Researcher: The target is a bacterial nucleotidyltransferase: MERIPVDRLVEICRAHGTKSVALFGSVVRGDAGPDSDIDVLVEFGRPVGLLALVRLERELSEAMGRDVDLLTSDAISPHLRDEILRSRQVVYEATG

The starting nanobody, numbered sequentially along its chain, is: QVQLQESGGGLVQAGGSLRLSCAASGYTDYISIMGWYRQAPGKEREFVAAILYNGNTNYADSVKGRFTISRDNAKNTVYLQMNSLKPEDTAVYYCAAGRSGRRLGKYWGQGTQVTVSS

This is the structural model for those sequences.
Amino acid sequence: MERIPVDRLVEICRAHGTKSVALFGSVVRGDAGPDSDIDVLVEFGRPVGLLALVRLERELSEAMGRDVDLLTSDAISPHLRDEILRSRQVVYEATG
Amino acid sequence: QVQLQESGGGLVQAGGSLRLSCAASGYTDYISIMGWYRQAPGKEREFVAAILYNGNTNYADSVKGRFTISRDNAKNTVYLQMNSLKPEDTAVYYCAAGRSGRRLGKYWGQGTQVTVSS
């Protein structure tokens, strides 16, 4: 996580109405290279469609200068969800 | 390590219907998004429809109202119901799968031909 501008990532996610942001995958495990994907789990306070997810993912990738893989917990398989929830590092969570 | 197998293609008259299926096998535990692309002769592969694990969908404008994507998560199978078919729908239809929209095309099927005659 040390080479990711987390404050900028969170700022962009909040502008899109997210209520929580977490990192997972190789960036959290510490085995990421400088060009490794940034795996991001977000939760929204409202339902969003697939197109909205793709747009946020693209905006994050552009801002980070690296590919961002953006997921939400209800849109992914239970096996992937369970794995992510065990290993994630929460970087933003709204109070309330 | 994931194989996608399409079925249901064929020859159909304009105005007719077809239902495509795509079954995923192998290590499918992390497939979250499934969908369809198509490629007509001499054209680039284009997006048709996608569906997330939770049932959220997205469609290309050219097929909205005529095509319906659905999935059976227990069978790791995605379906494309194609109604009101037009000659311009003629293409090879490819199943695709991945974790997210960015990675929808991580896994690809070999394609199934759909031919719509006037």

Modeller: All structures and binding outcomes here are predicted from models of the complex, not measured.

Researcher: The first variant changes the binder's CDR3: Arg99 to Phe and Arg103 to Lys. Arg99 forms salt bridges with target Asp39 and Asp69 and touches Leu80; Arg103 pairs with target Asp37 and Asp69. Does binding improve?

Modeller: Yes, predicted binding improves, and this becomes the parent. Lys103 keeps the salt bridges, while Phe99 lies against target Phe24, Asp69, Leu71 and Leu80. That largely nonpolar patch may suit a ring better than a charge, though the replacements are not separated here.

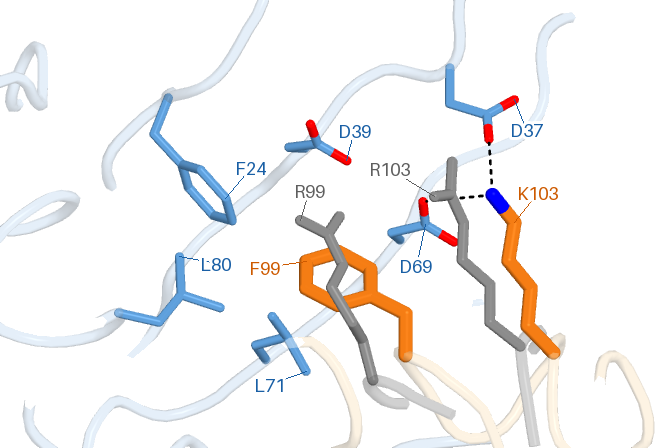
Arg99 to Phe and Arg103 to Lys near target Phe24, Asp37, Asp69 and Leu80, with old side chains gray, new ones orange and target residues blue. Throughout, dashed lines are the polar contacts of just the one model drawn; the discussion ignores those that don't recur across predictions.

Researcher: Binder Tyr30, in CDR1, rests on target Leu80, and Ser100, in CDR3, hydrogen-bonds to target Glu57 and Asp69. Tyr30 to Phe with Ser100 to Glu: keep, cut or indifferent?

Modeller: Cut; predicted binding worsens sharply, and no reliable pose emerges. A carboxylate beside those acids is a plausible cause, but the missing tyrosine hydroxyl could also matter.

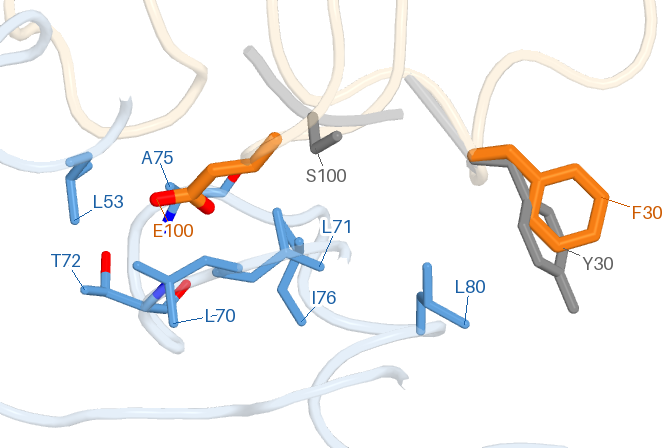
Tyr30 to Phe and Ser100 to Glu, overlaid on the parent's pose near target Leu71 and Leu80.

Researcher: Binder Gly101 grazes target Val54 and Glu57. Arg102 pairs with target Asp37, Asp67 and Asp69 and hydrogen-bonds to Glu57 and Val68. Is Gly101 to Glu with Arg102 to Tyr enhancing, neutral or detrimental?

Modeller: Strongly detrimental in the prediction, with no dependable placement of the binder. Losing a positive charge and adding a negative one probably suits this acidic surface poorly.

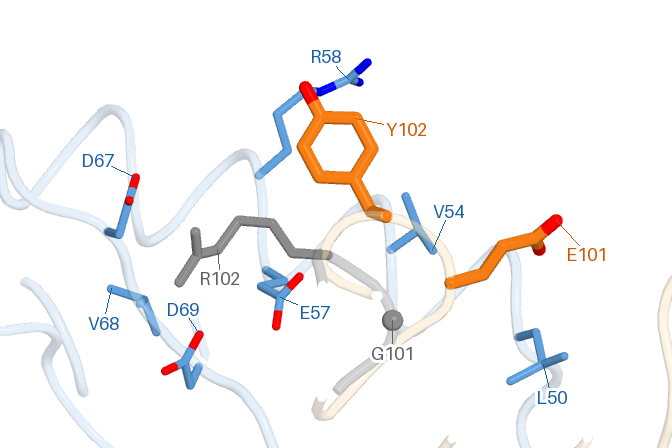
Gly101 to Glu and Arg102 to Tyr near target Val54, Glu57, Asp67 and Asp69.

Researcher: Would Phe99 to Glu with Arg102 to Lys hurt? The binder's ring sits in the target's Phe24 patch, and its arginine reaches the aspartates.

Modeller: Yes, it's predicted to hurt. Glu99 only brushes target Leu80, and Lys102 pairs with target Glu57 instead of the aspartates. Either the lost packing or the rearranged charges could be responsible.

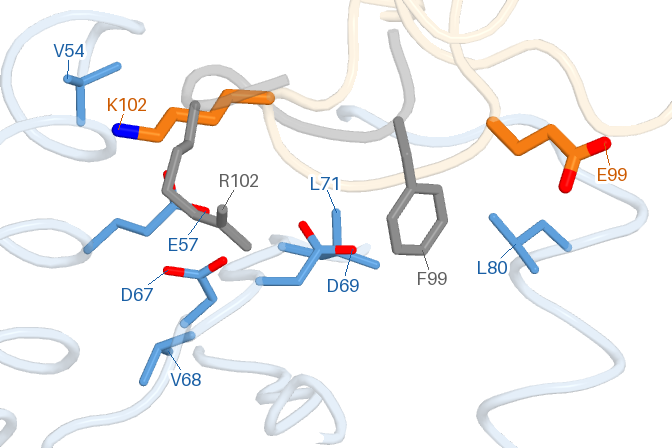
Phe99 to Glu and Arg102 to Lys near target Glu57, Asp67, Leu71 and Leu80.

Researcher: Binder Phe99 contacts target Phe24, Asp69, Leu71 and Leu80. Does Phe99 to Leu improve on the parent?

Modeller: No, predicted binding is on a par, and Phe99 stays. Leucine packs only against target Leu71, which suggests a nonpolar side chain can serve here without being aromatic.

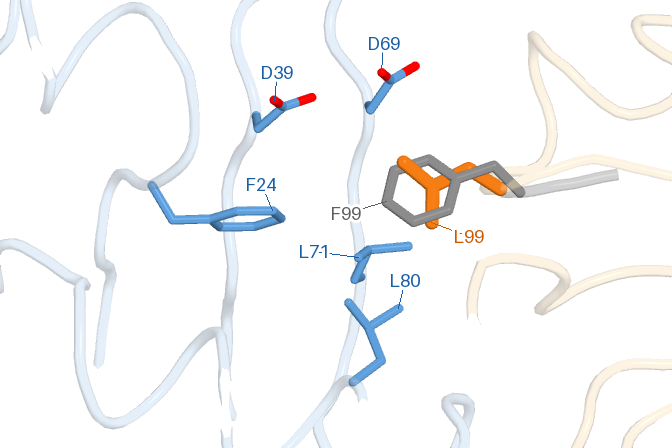
Phe99 to Leu near target Phe24, Leu71 and Leu80.

Researcher: And your call on Phe99 to Ile, starting from those same contacts?

Modeller: Cut; modelled binding worsens. Ile99 scarcely reaches target Leu71 and Leu80, and binder Arg102 loses its hydrogen bond to the target's Val68 backbone. Isoleucine branches nearer the backbone than leucine, so shape seems to count alongside hydrophobicity.

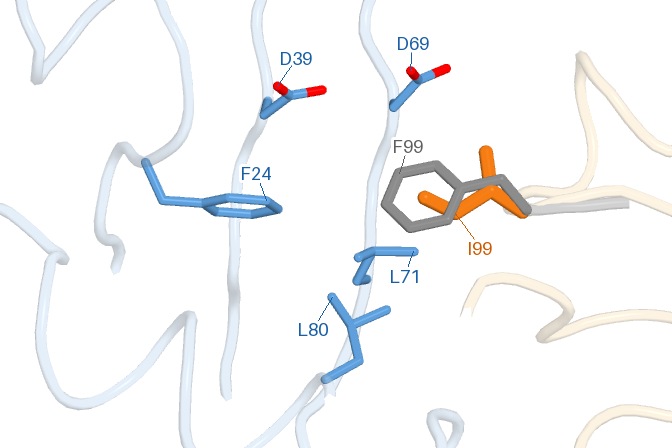
Phe99 to Ile near target Phe24, Leu71 and Leu80.

Researcher: Binder Thr57, in CDR2, has no persistent contact with the target. How would you classify Thr57 to Ala?

Modeller: Enhancing, by prediction, so this is the new parent. Ala57 only skims target Leu50, and the contacts don't explain the gain.

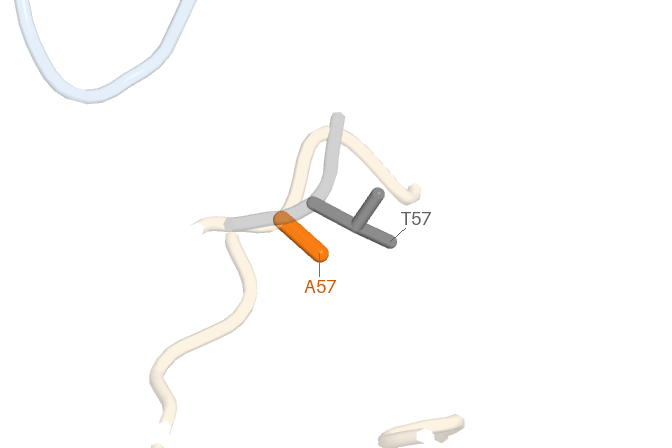
Thr57 to Ala, with no target residue close enough to draw.

Researcher: In this parent, Tyr30 packs against target Leu80 and Glu83 and hydrogen-bonds to the latter, while Gly101 grazes target Val54 and Glu57. Would Tyr30 to Gly with Gly101 to Phe hurt?

Modeller: Yes, weaker binding is expected. Phe101 gains packing against target Val54, but Gly30 hardly touches Leu80, and binder Ser100 loses its bond to target Glu57. These losses may outweigh the new packing.

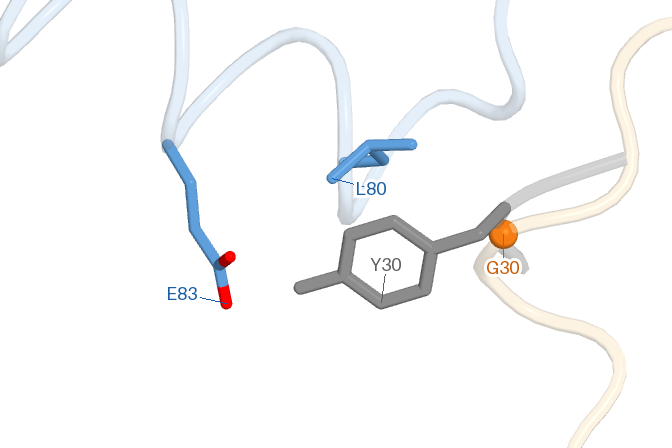
Tyr30 to Gly near target Leu80 and Glu83.

Researcher: Binder Ser100 hydrogen-bonds to target Glu57 and Asp69. Does Ser100 to Asp bind better than the parent?

Modeller: No, predicted binding declines steeply, and the pose becomes uncertain. This replacement stands alone, and it probably swaps a hydrogen-bond donor for charge repulsion. That fits the earlier variant with glutamate here.

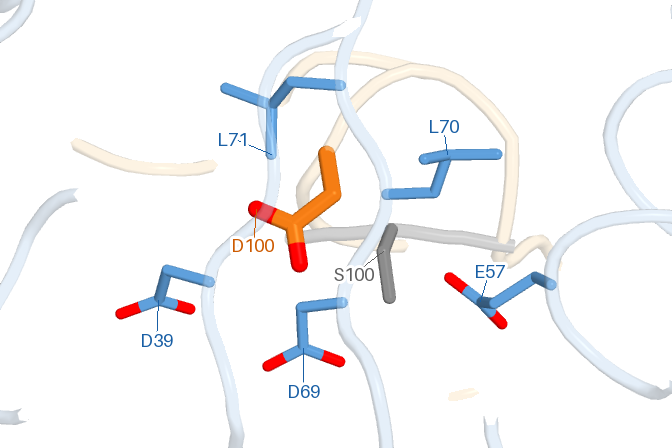
Ser100 to Asp near target Asp39, Glu57 and Asp69.

Researcher: Binder Ile33, in CDR1, packs against target Leu50, which binder Ala57 skims. Keep or cut Ile33 to Thr with Ala57 to Gly?

Modeller: Cut; predicted binding is far worse and the pose shifts. Gly57 still skims target Leu50, but Thr33 makes no lasting contact. Binder Leu52 also leaves Leu50, and Phe99 leaves target Phe24. A smaller, more polar residue at 33 may loosen the nonpolar grip, and glycine may add flexibility.

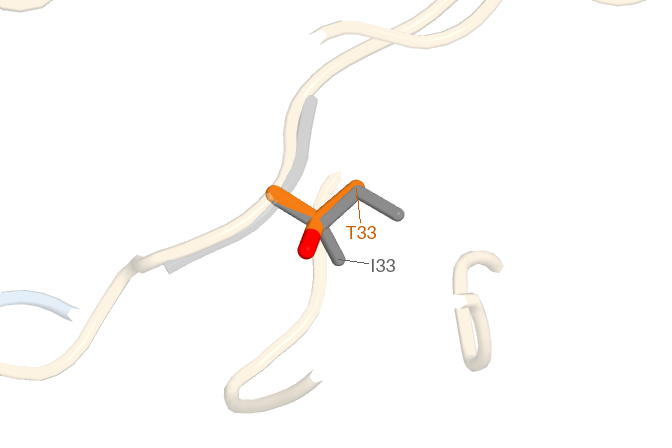
Ile33 to Thr, with the parent overlaid on the new pose and no target residue close enough to draw.

Researcher: How would you classify Phe99 to Arg? It restores the binder's original residue where the ring meets target Phe24, Asp69, Leu71 and Leu80.

Modeller: Detrimental to predicted affinity. Salt bridges to target Asp39 and Asp69 return, but packing against Phe24 and Leu71 goes, and binder Ser100 and Arg102 lose hydrogen bonds to target Glu57. This isolates position 99, where well-fitted nonpolar packing appears worth more than charge pairing.

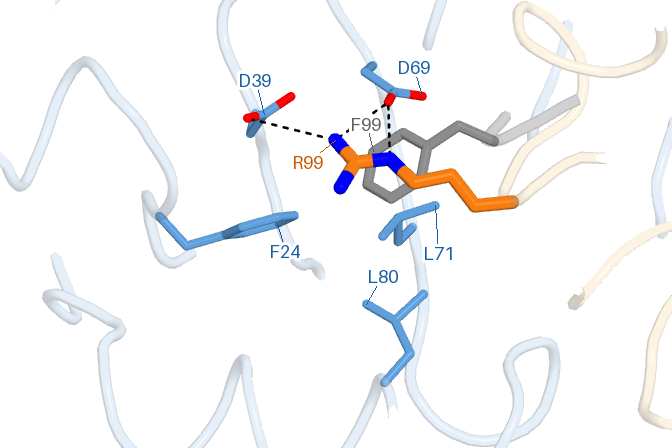
Phe99 to Arg near target Phe24, Asp39, Asp69 and Leu71.

Researcher: Would Gly101 to Pro with Arg102 to Asn hurt? The binder's glycine grazes target Val54 and Glu57; its arginine pairs with target Asp67 and bonds through its backbone to Glu57.

Modeller: No, it's predicted to help, and both enter the parent. Pro101 packs against target Val54 and Glu57. Asn102 keeps the backbone bond and hydrogen-bonds to target Ser61 and the Val68 backbone, while binder Lys103 takes over Asp67. Proline may also stiffen the loop, but neither replacement can be credited alone.

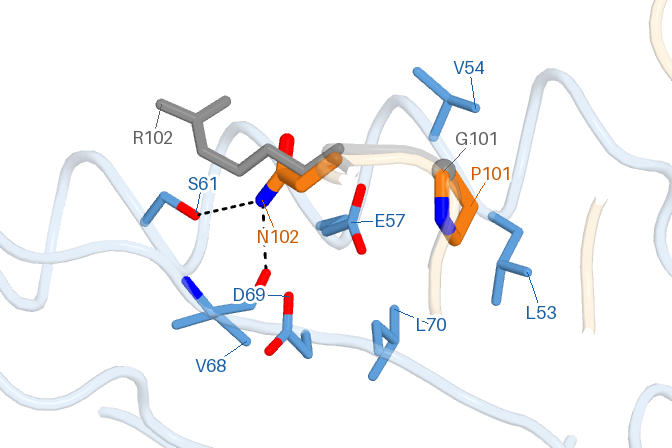
Gly101 to Pro and Arg102 to Asn near target Val54, Glu57, Ser61 and Val68.

Researcher: Binder Tyr53, in CDR2, covers target Ala75, Ile76, Ser77 and Pro78, and Ser100 now bonds to target Asp69. Does Tyr53 to Pro with Ser100 to Thr improve binding?

Modeller: No, predicted binding falls a long way. Thr100 bonds to target Glu57 and Asp69 and touches Leu71, but Pro53 retains only Ala75. Binder Tyr30 and Asn102 also lose their bonds to target Glu83 and Ser61, respectively. Uncovering that target stretch is a likely cost, though threonine may contribute.

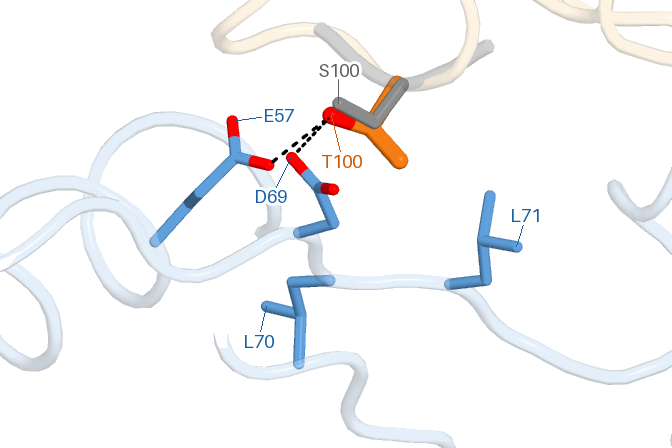
Ser100 to Thr near target Glu57, Asp69 and Leu71.

Researcher: In the binder's CDR2, Ile51 brushes target Leu50, and Leu52 packs against Leu50 and Ala75. What's the call on Ile51 to Asn with Leu52 to Ile?

Modeller: Cut; modelled binding is much worse. Asn51 still brushes target Leu50, but Ile52 holds only Ala75. The altered branching may cost reach, and because position 51 usually faces a nanobody's core, a polar residue there could unsettle the loop.

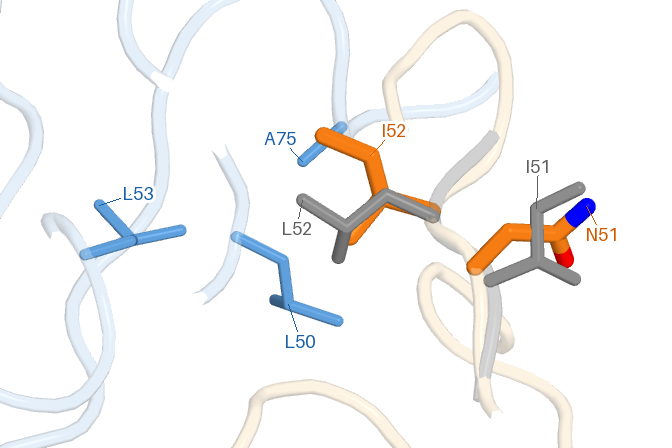
Ile51 to Asn and Leu52 to Ile near target Leu50 and Ala75.

Researcher: In CDR1, binder Asp29 touches target His79 and bonds through its backbone to Ser77. Binder Ser32 lies lightly against target Leu71, Ala75 and Ile76. How would you classify Asp29 to Glu with Ser32 to Asp?

Modeller: Strongly detrimental, as predicted. Glu29 keeps the old contacts and Asp32 packs against target Ile76, but binder Tyr53 loses target Ala75, and binder Asn54 loses its bond to target Asp74. A charge against nonpolar residues is plausibly costly, though the pair leaves the cause open.

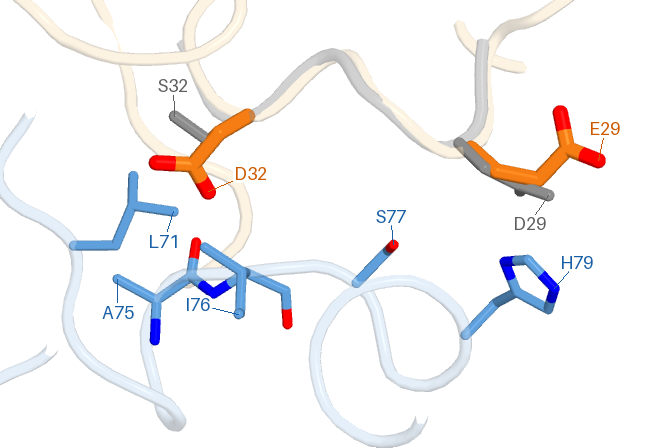
Asp29 to Glu and Ser32 to Asp near target Ile76, Ser77 and His79.

Researcher: Would Leu52 to Ala with Pro101 to Ala hurt? The binder's leucine sits against target Leu50 and Ala75, its proline against target Val54 and Glu57.

Modeller: Yes, it's expected to hurt. Both alanines only graze those partners, and new contact between binder Asn58 and target Leu51 apparently doesn't compensate for the lost packing.

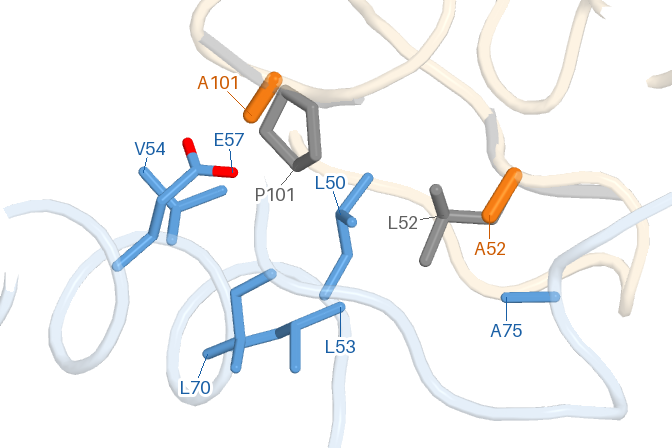
Leu52 to Ala and Pro101 to Ala near target Leu50, Val54, Glu57 and Ala75.

Researcher: Binder Pro101 meets target Val54 and Glu57, and Asn102 hydrogen-bonds to target Glu57, Ser61 and Val68. Does Pro101 to Leu with Asn102 to Glu improve on the parent?

Modeller: No, predicted binding declines heavily. Leu101 reaches target Leu50, Leu53 and Val54, but Glu102 loses the hydrogen bonds and sits near target Glu57 and Asp67. Binder Ile33 and Phe99 also lose packing. Repulsion is a likely cause, and leucine's bulk may displace its neighbours.

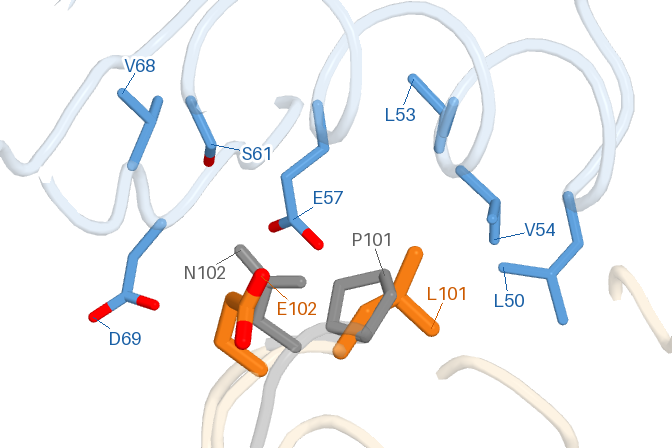
Pro101 to Leu and Asn102 to Glu near target Leu50, Val54, Glu57 and Ser61.

Researcher: Which design is best overall?

Modeller: The one carrying Thr57 to Ala, Arg99 to Phe, Gly101 to Pro, Arg102 to Asn and Arg103 to Lys. It is predicted to bind far better than the start, with a confidently modelled interface: QVQLQESGGGLVQAGGSLRLSCAASGYTDYISIMGWYRQAPGKEREFVAAILYNGNANYADSVKGRFTISRDNAKNTVYLQMNSLKPEDTAVYYCAAGFSPNKLGKYWGQGTQVTVSS

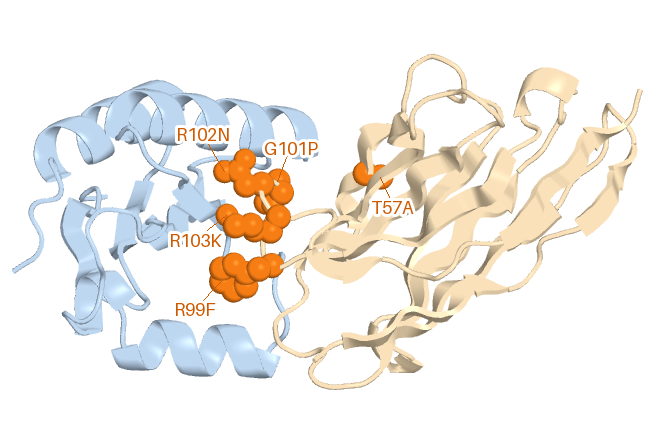
The final complex, with the target pale blue, the binder pale orange and side chains that differ from the start as orange spheres.

Researcher: What does this target want from a binder?

Modeller: The predictions favor fitted nonpolar packing beside polar partners for the target's acids. Binder position 99 prefers Phe or Leu near target Leu71 over Ile or Arg. Ser100 supplies a neutral donor to target Asp69, and Lys103 a positive charge for Asp37, Asp67 and Asp69. Between them, compact Pro101 and hydrogen-bonding Asn102 are favored as a pair against the target helix bearing Val54, Glu57 and Ser61.

Elsewhere, the predictions favor keeping binder Ile33 and Leu52 on target Leu50, Tyr53 across target Ala75 to Pro78, and Tyr30 at target Leu80 and Glu83, although that evidence comes from paired replacements. Binder Ala57 is preferred to threonine for no evident reason. The things to avoid are trimming those packing side chains and adding acids to binder positions 99 through 102, most clearly at 100.